User: The target is an OmpR/PhoB-type domain-containing protein from Oscillospiraceae: MQFKEGIDVKKIIVIKLDDPDDFFYNSILSLFSSHGADVKIITGDGTKISVAPELTIHQSERRVFSSDSEIILTRKEYDIFLYFIQNANQVLTFTQIYEHLWQEPDYGTGQEVVSHHVRSLRRKLQLDNRSSCRICSVRGIGYRFEKS
The starting design is a 69-residue minibinder: SNMAVLHISGREIAEVLGSERAAEEIEREIERRAEEMGYEYFQEDTLEDALRYAREEGLPPLIVELSPQ

The predicted pose of the binder on its target:
Amino acid sequence: MQFKEGIDVKKIIVIKLDDPDDFFYNSILSLFSSHGADVKIITGDGTKISVAPELTIHQSERRVFSSDSEIILTRKEYDIFLYFIQNANQVLTFTQIYEHLWQEPDYGTGQEVVSHHVRSLRRKLQLDNRSSCRICSVRGIGYRFEKS
Amino acid sequence: SNMAVLHISGREIAEVLGSERAAEEIEREIERRAEEMGYEYFQEDTLEDALRYAREEGLPPLIVELSPQ
């Protein structure tokens, strides 16, 4: 079973300047429809995920903010964090996380590699200082991202 | 006046449509239609770069989501 279907939707940005009747936008919509794709407009809230009162992901920019301060994550740290959020309150095994993010089979190093990145992620996000979300270790199995 | 069309990723289109050829056709057609309508077309490699460019140019982004029918 593949776990990609919940995140297979892609975002495409069309910047319009001086398109008052949406002529260009409607032309592109028609083009995609004729090729078997649906286009849906995402408002500003659709690109920002409020993880906690002061913790926000700007998904279109792949940036994370604590209030107005950016938290600098590596590419892997960001990808793991987004994966956790998309599967909030569900246990993800070390192997599931590893194979999803590294796109290769877990030959026995998945737990060590994943745990290293999660440790760094926890520190950078300062999760010990937040009461509304956390990354919980499920001993011997994996992790669960919890938000209340 | 300047018109900007934000990048549409061929890889993401191909993944949604299941066809790299269809994605290439769509990208070419978007560029052709932009030119015919007098729009300046910009293509960036990533969504992040495209949004940064739009912000620097003061362009209002329209964010859309693609999904297979």
Where do they meet?

Reply: The binder's last strand pairs with the target strand running from Asp38 to Ile42, while its second helix lies against target Phe24, Ile28, Leu31 and Phe32. All structures and outcomes here are computed predictions, not laboratory measurements.

User: The first round changes the binder's glutamate 12 to aspartate, glutamate 29 to glutamine and isoleucine 30 to glutamate. What happens?

Reply: The predicted effect is negative, and the model cannot place the binder reliably. Ile30 rests against target Ile28 and Phe32 in the baseline, so burying a charge there is a plausible cause.

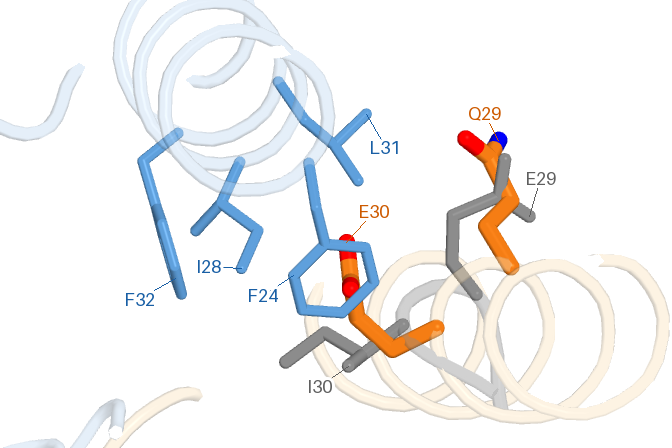
Isoleucine 30 to glutamate and glutamate 29 to glutamine near target Ile28, Leu31 and Phe32, with old side chains gray, new ones orange and target residues blue. Dashes in these pictures mark polar contacts in a single prediction; some don't hold up in repeat predictions, and the text doesn't count them.

User: What about methionine 3 to tryptophan, glutamate 48 to phenylalanine, leucine 66 to glutamine and glutamine 69 to alanine?

Reply: This is inferior by the score, again with an uncertain pose. It removes the side chains behind a salt bridge (Glu48 to target Arg62), a hydrophobic contact (Leu66 to target Phe32 and Val39) and hydrogen bonds (Gln69 to target Ser33 and Asp38). Any could matter.

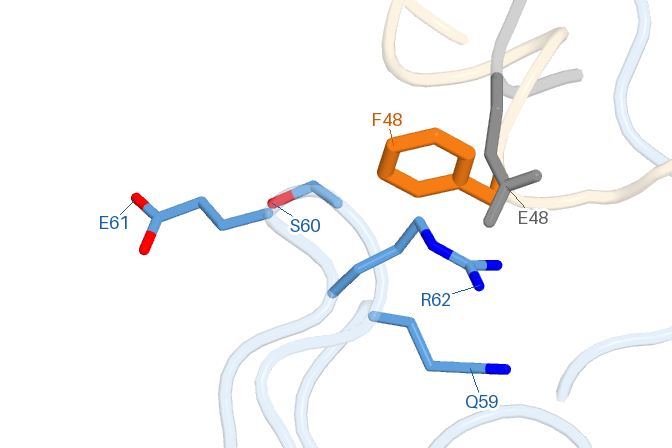
Glutamate 48 to phenylalanine near target Arg62.

User: And valine 5 to alanine, valine 16 to alanine and leucine 59 to arginine?

Reply: They are predicted to be deleterious, leaving no dependable pose. Val16 touches target Lys10 and Leu59 touches target Leu17 in the baseline. Shrinking the valines and charging position 59 may weaken both packing and fold.

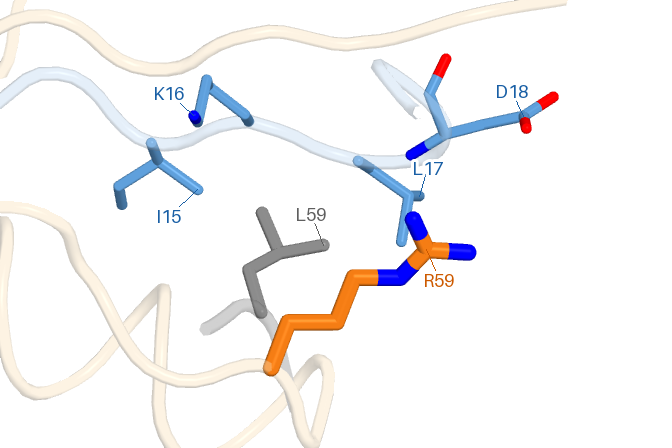
Leucine 59 to arginine, overlaid on the earlier pose, near target Lys16 and Leu17.

User: Leucine 6 to aspartate, alanine 34 to arginine, leucine 62 to tyrosine and isoleucine 63 to asparagine?

Reply: The predicted effect is negative, and placement is unreliable. The original residues meet target Ile15, Phe24, Ile41 and Ile42 respectively, nonpolar partners that probably suit the new charges poorly.

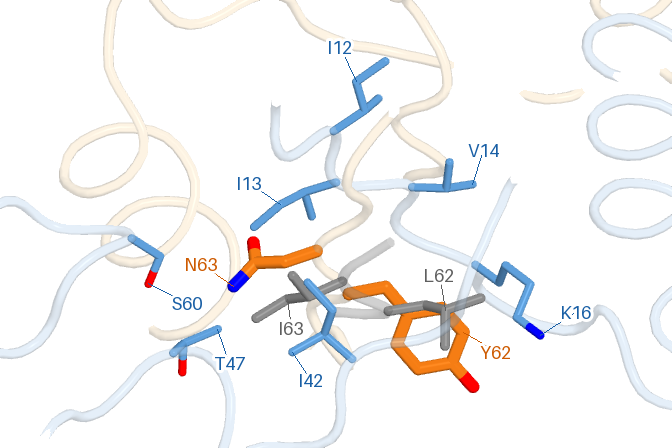
Isoleucine 63 to asparagine and leucine 62 to tyrosine, overlaid on the earlier pose, near target Val14, Lys16 and Ile42.

User: Alanine 4 to tryptophan, histidine 7 to leucine and glutamine 43 to histidine?

Reply: This is far superior by the score and becomes the baseline. Three positions with little previous contact engage as the pose shifts. Trp4 packs and pairs backbones with target Leu17, Leu7 meets target Val14, and His43 reaches target Lys11 and Ile13. Binder Leu6 also gains a backbone bond to target Ile15. The added strand pairing may explain the gain, though no single change can be credited.

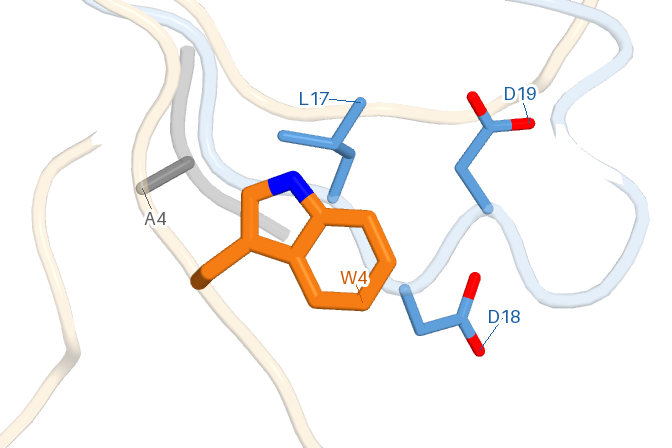
Alanine 4 to tryptophan, with the old binder overlaid on the new pose, near target Leu17 and Asp18.

User: How about isoleucine 26 to tryptophan, arginine 52 to histidine and glutamate 65 to serine?

Reply: The predicted effect is strongly negative. Trp26 adds contact with target Ala37 and a hydrogen bond to target His35, but the pose moves and position 65 loses its backbone bond to target Lys40. The bulky ring may displace the binder.

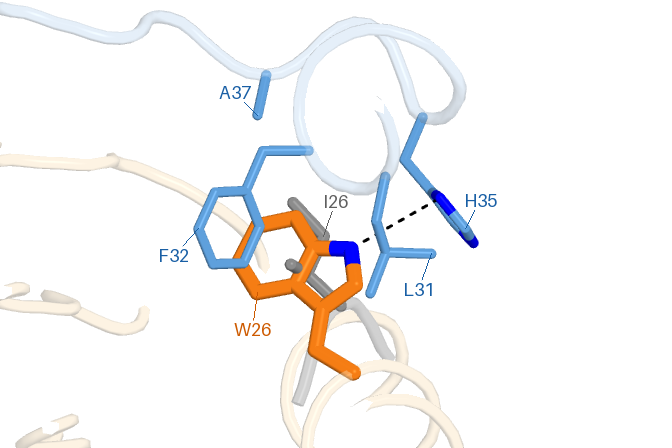
Isoleucine 26 to tryptophan near target Leu31, Phe32, His35 and Ala37.

User: Isoleucine 30 to valine, tyrosine 39 to phenylalanine, histidine 43 to glutamate and leucine 47 to glutamate?

Reply: The set is predicted to be neutral and is not kept. Val30 still meets target Ile28 and Phe32. Phe39 gives up hydrogen bonds to target Asp18 and Asp19 but stays against target Leu17 and Phe24, suggesting the ring matters more than the hydroxyl.

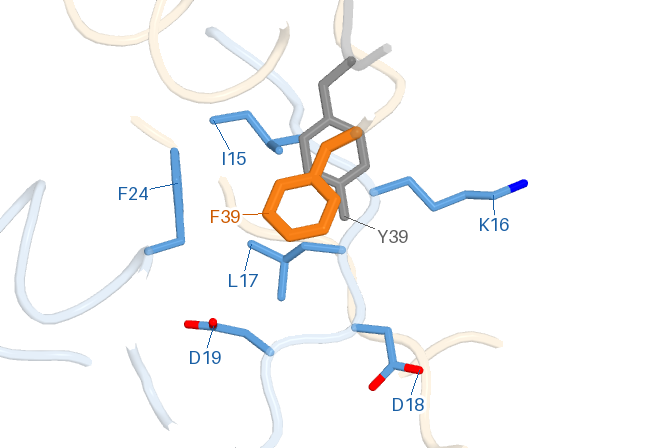
Tyrosine 39 to phenylalanine near target Leu17, Asp18, Asp19 and Phe24.

User: Tryptophan 4 to arginine, glycine 38 to asparagine, isoleucine 63 to asparagine and glutamate 65 to methionine?

Reply: These are about level by the score, so the baseline stands. Positions 4 and 63 lose packing, yet 4, 63 and 65 keep their backbone bonds to target Leu17, Ile42 and Lys40. Such bonds can survive a side-chain swap, which may explain the tolerance.

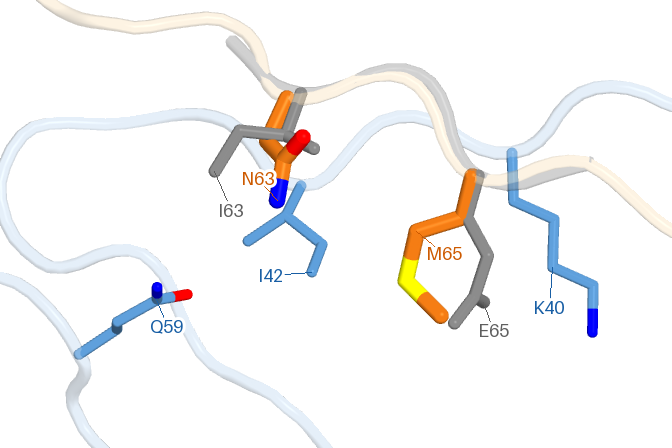
Glutamate 65 to methionine and isoleucine 63 to asparagine, with the old binder overlaid on the new pose, near target Lys40 and Ile42.

User: Isoleucine 8 to alanine, arginine 33 to glutamate and glutamate 65 to arginine?

Reply: They are predicted to be deleterious. Ala8 keeps its backbone bond to target Ile13, but Glu33 loses target Leu31 and one hydrogen bond to target Ser27. Arg65 stops packing against target Lys40, perhaps through charge repulsion.

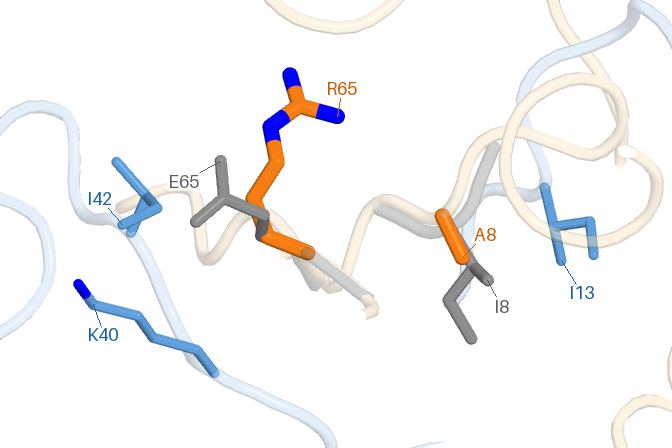
Glutamate 65 to arginine and isoleucine 8 to alanine, with the old binder overlaid on the new pose, near target Ile13, Lys40 and Ile42.

User: Alanine 14 to aspartate, leucine 17 to glutamate, glutamate 29 to arginine and serine 67 to aspartate?

Reply: This is far inferior by the score. Position 17 loses target His35, and Asp67 puts a negative charge beside target Asp38. The pose shifts, with binder Trp4 pairing with target Ile15 instead of Leu17, suggesting a slipped strand.

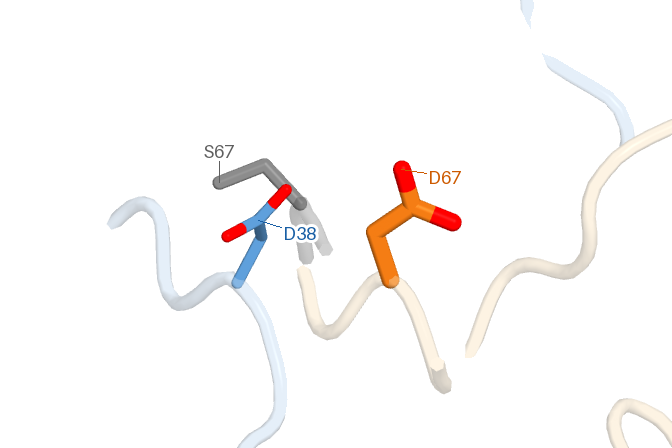
Serine 67 to aspartate, with the old binder overlaid on the new pose, beside target Asp38.

User: Arginine 11 to glutamate, arginine 33 to asparagine, tyrosine 39 to tryptophan and glutamine 69 to asparagine?

Reply: The predicted effect is strongly negative. Asn33 no longer reaches target Ser27 or Leu31, and Asn69 loses hydrogen bonds to target Ser33 and Asp38, probably because both are too short. Trp39 still packs but loses the tyrosine's hydrogen bonds.

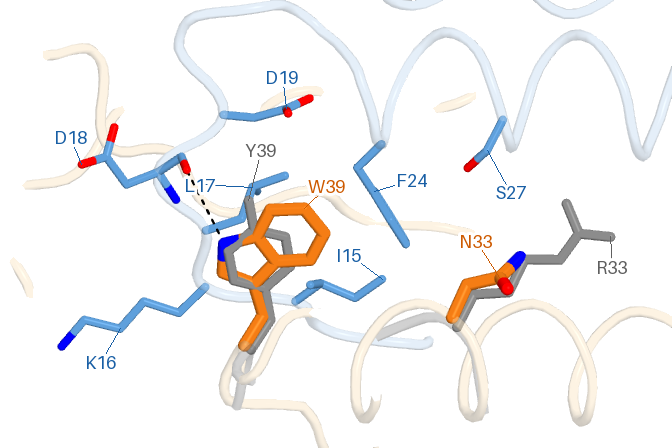
Tyrosine 39 to tryptophan and arginine 33 to asparagine near target Leu17, Phe24 and Ser27.

User: Tryptophan 4 to arginine, glutamate 27 to methionine, glutamate 36 to arginine and tyrosine 41 to phenylalanine?

Reply: The set is predicted to be beneficial and becomes the baseline. Glu27 touches only target Ile13, whereas Met27 also reaches target Ile7 and Val9. A flexible nonpolar chain suits that patch and may account for the gain, though it is not tested alone. Arg4 keeps its backbone bond, Phe41 stays on target Ile15, and Arg36 makes no lasting contact.

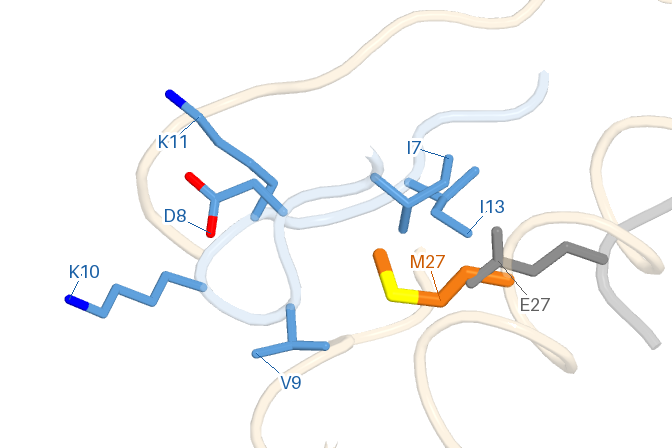
Glutamate 27 to methionine near target Ile7, Val9 and Ile13.

User: Glutamate 29 to methionine, tyrosine 39 to glycine, arginine 52 to lysine and proline 68 to leucine?

Reply: The result is inferior by the score. Tyr39 covers target Ile15, Leu17 and Phe24, while glycine only grazes the surface. The other three positions keep much the same contacts, so the missing ring is the likeliest cause.

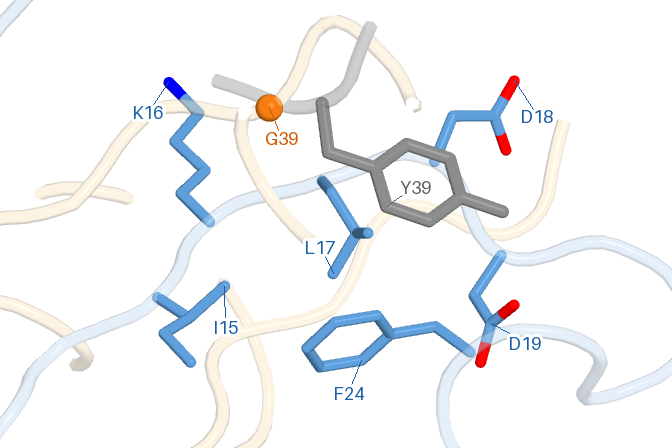
Tyrosine 39 to glycine near target Ile15, Leu17 and Phe24.

User: Isoleucine 8 to leucine, serine 9 to glycine, alanine 23 to leucine and glutamate 31 to isoleucine?

Reply: These are predicted to be strongly deleterious. Leu8 gains target Phe32 and Leu23 gains target Val9, but binder Leu6 loses target Phe24 and binder Ile13 loses target Phe32. That exchange does not clearly explain so large a drop.

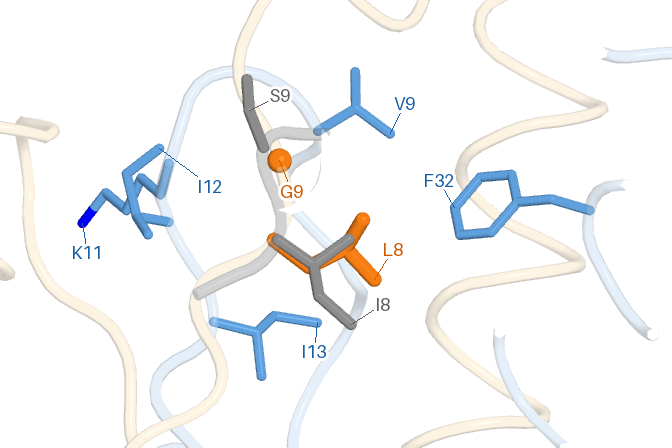
Isoleucine 8 to leucine and serine 9 to glycine, with the old binder overlaid on the new pose, near target Val9, Ile13 and Phe32.

User: Leucine 6 to phenylalanine, glycine 10 to phenylalanine and isoleucine 30 to lysine?

Reply: The predicted effect is strongly negative, with no trustworthy pose. In the baseline, Leu6 fits among target Ile15, Leu17 and Phe24, and Gly10 bonds to the backbone of target Lys11. Rings may crowd both, while Lys30 brings charge to target Ile28 and Phe32.

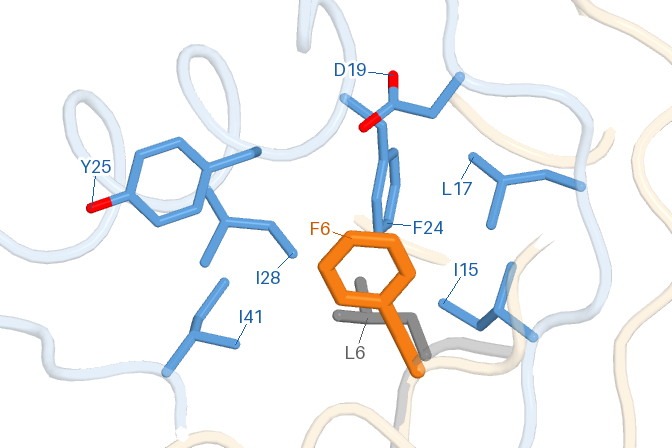
Leucine 6 to phenylalanine near target Ile15, Leu17 and Phe24.

User: Glutamate 44 to leucine, arginine 52 to proline and leucine 59 to isoleucine?

Reply: This is far inferior by the score. The pose moves, and positions 44 and 4 lose their backbone bonds to target Ile12 and Leu17. Ile59 trades packing on target Lys16 for a hydrogen bond. Pro52 makes no steady contact but could disrupt the binder's third helix.

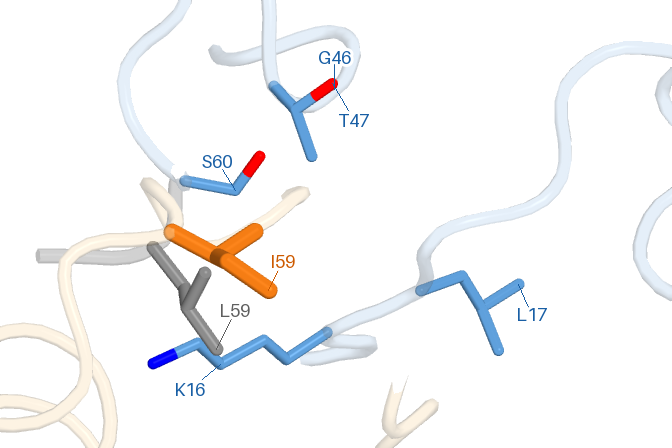
Leucine 59 to isoleucine, with the old binder overlaid on the new pose, near target Lys16 and Leu17.

User: Methionine 3 to arginine, arginine 28 to phenylalanine and alanine 50 to glutamate?

Reply: They are predicted to be deleterious. Arg3 keeps target Asp18 but loses Lys16 and Leu17. Glu50 meets target Val14, while binder Tyr53 leaves it and binder Glu57 loses its salt bridge to target Lys16. These losses may outweigh the gains.

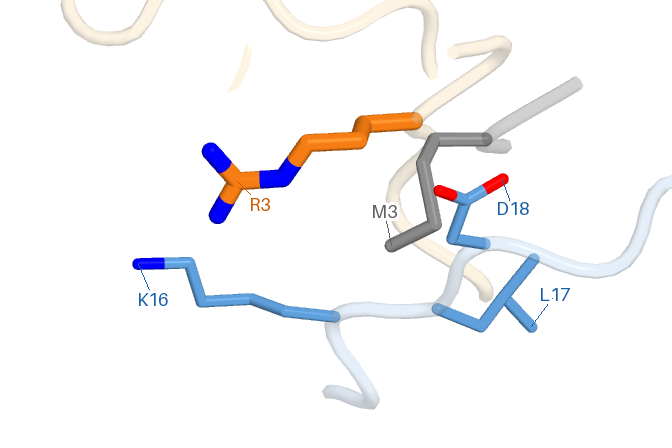
Methionine 3 to arginine near target Lys16, Leu17 and Asp18.

User: Which design is best overall?

Reply: The one combining rounds five and twelve, with Arg4, Leu7, Met27, Arg36, Phe41 and His43. It is far superior to the start by the score, with a confidently predicted interface: SNMRVLLISGREIAEVLGSERAAEEIMREIERRAERMGYEFFHEDTLEDALRYAREEGLPPLIVELSPQ

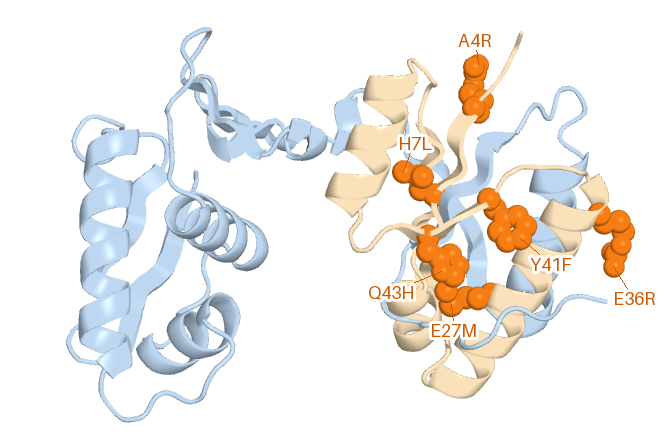
The final complex, with the target pale blue, the binder pale orange and changed side chains as orange spheres.

User: What does this target want from a binder?

Reply: The predictions favor extensive backbone pairing. Binder positions 4, 6, 8, 40, 42 and 44 bond along target Ile12 to Leu17, and 63, 65 and 67 along target Asp38 to Ile42. Side chains at 4, 63 and 65 can vary somewhat.

Nonpolar packing appears to complete the interface: binder Leu6 and a tyrosine or phenylalanine at 39 against target Ile15, Leu17 and Phe24, Leu7 against target Val14, Met27 against target Ile7, Val9 and Ile13, and aliphatic residues at 26, 30 and 66 around target Phe32. Long polar chains at binder 33 and 69 reach target Ser27 and Ser33.

The predictions disfavor charge at binder 6 or 30, large rings at 6, 10 or 26, proline in the third helix, and like charges beside target Asp38 or Lys40. Every round combines several changes, so each preference remains an inference.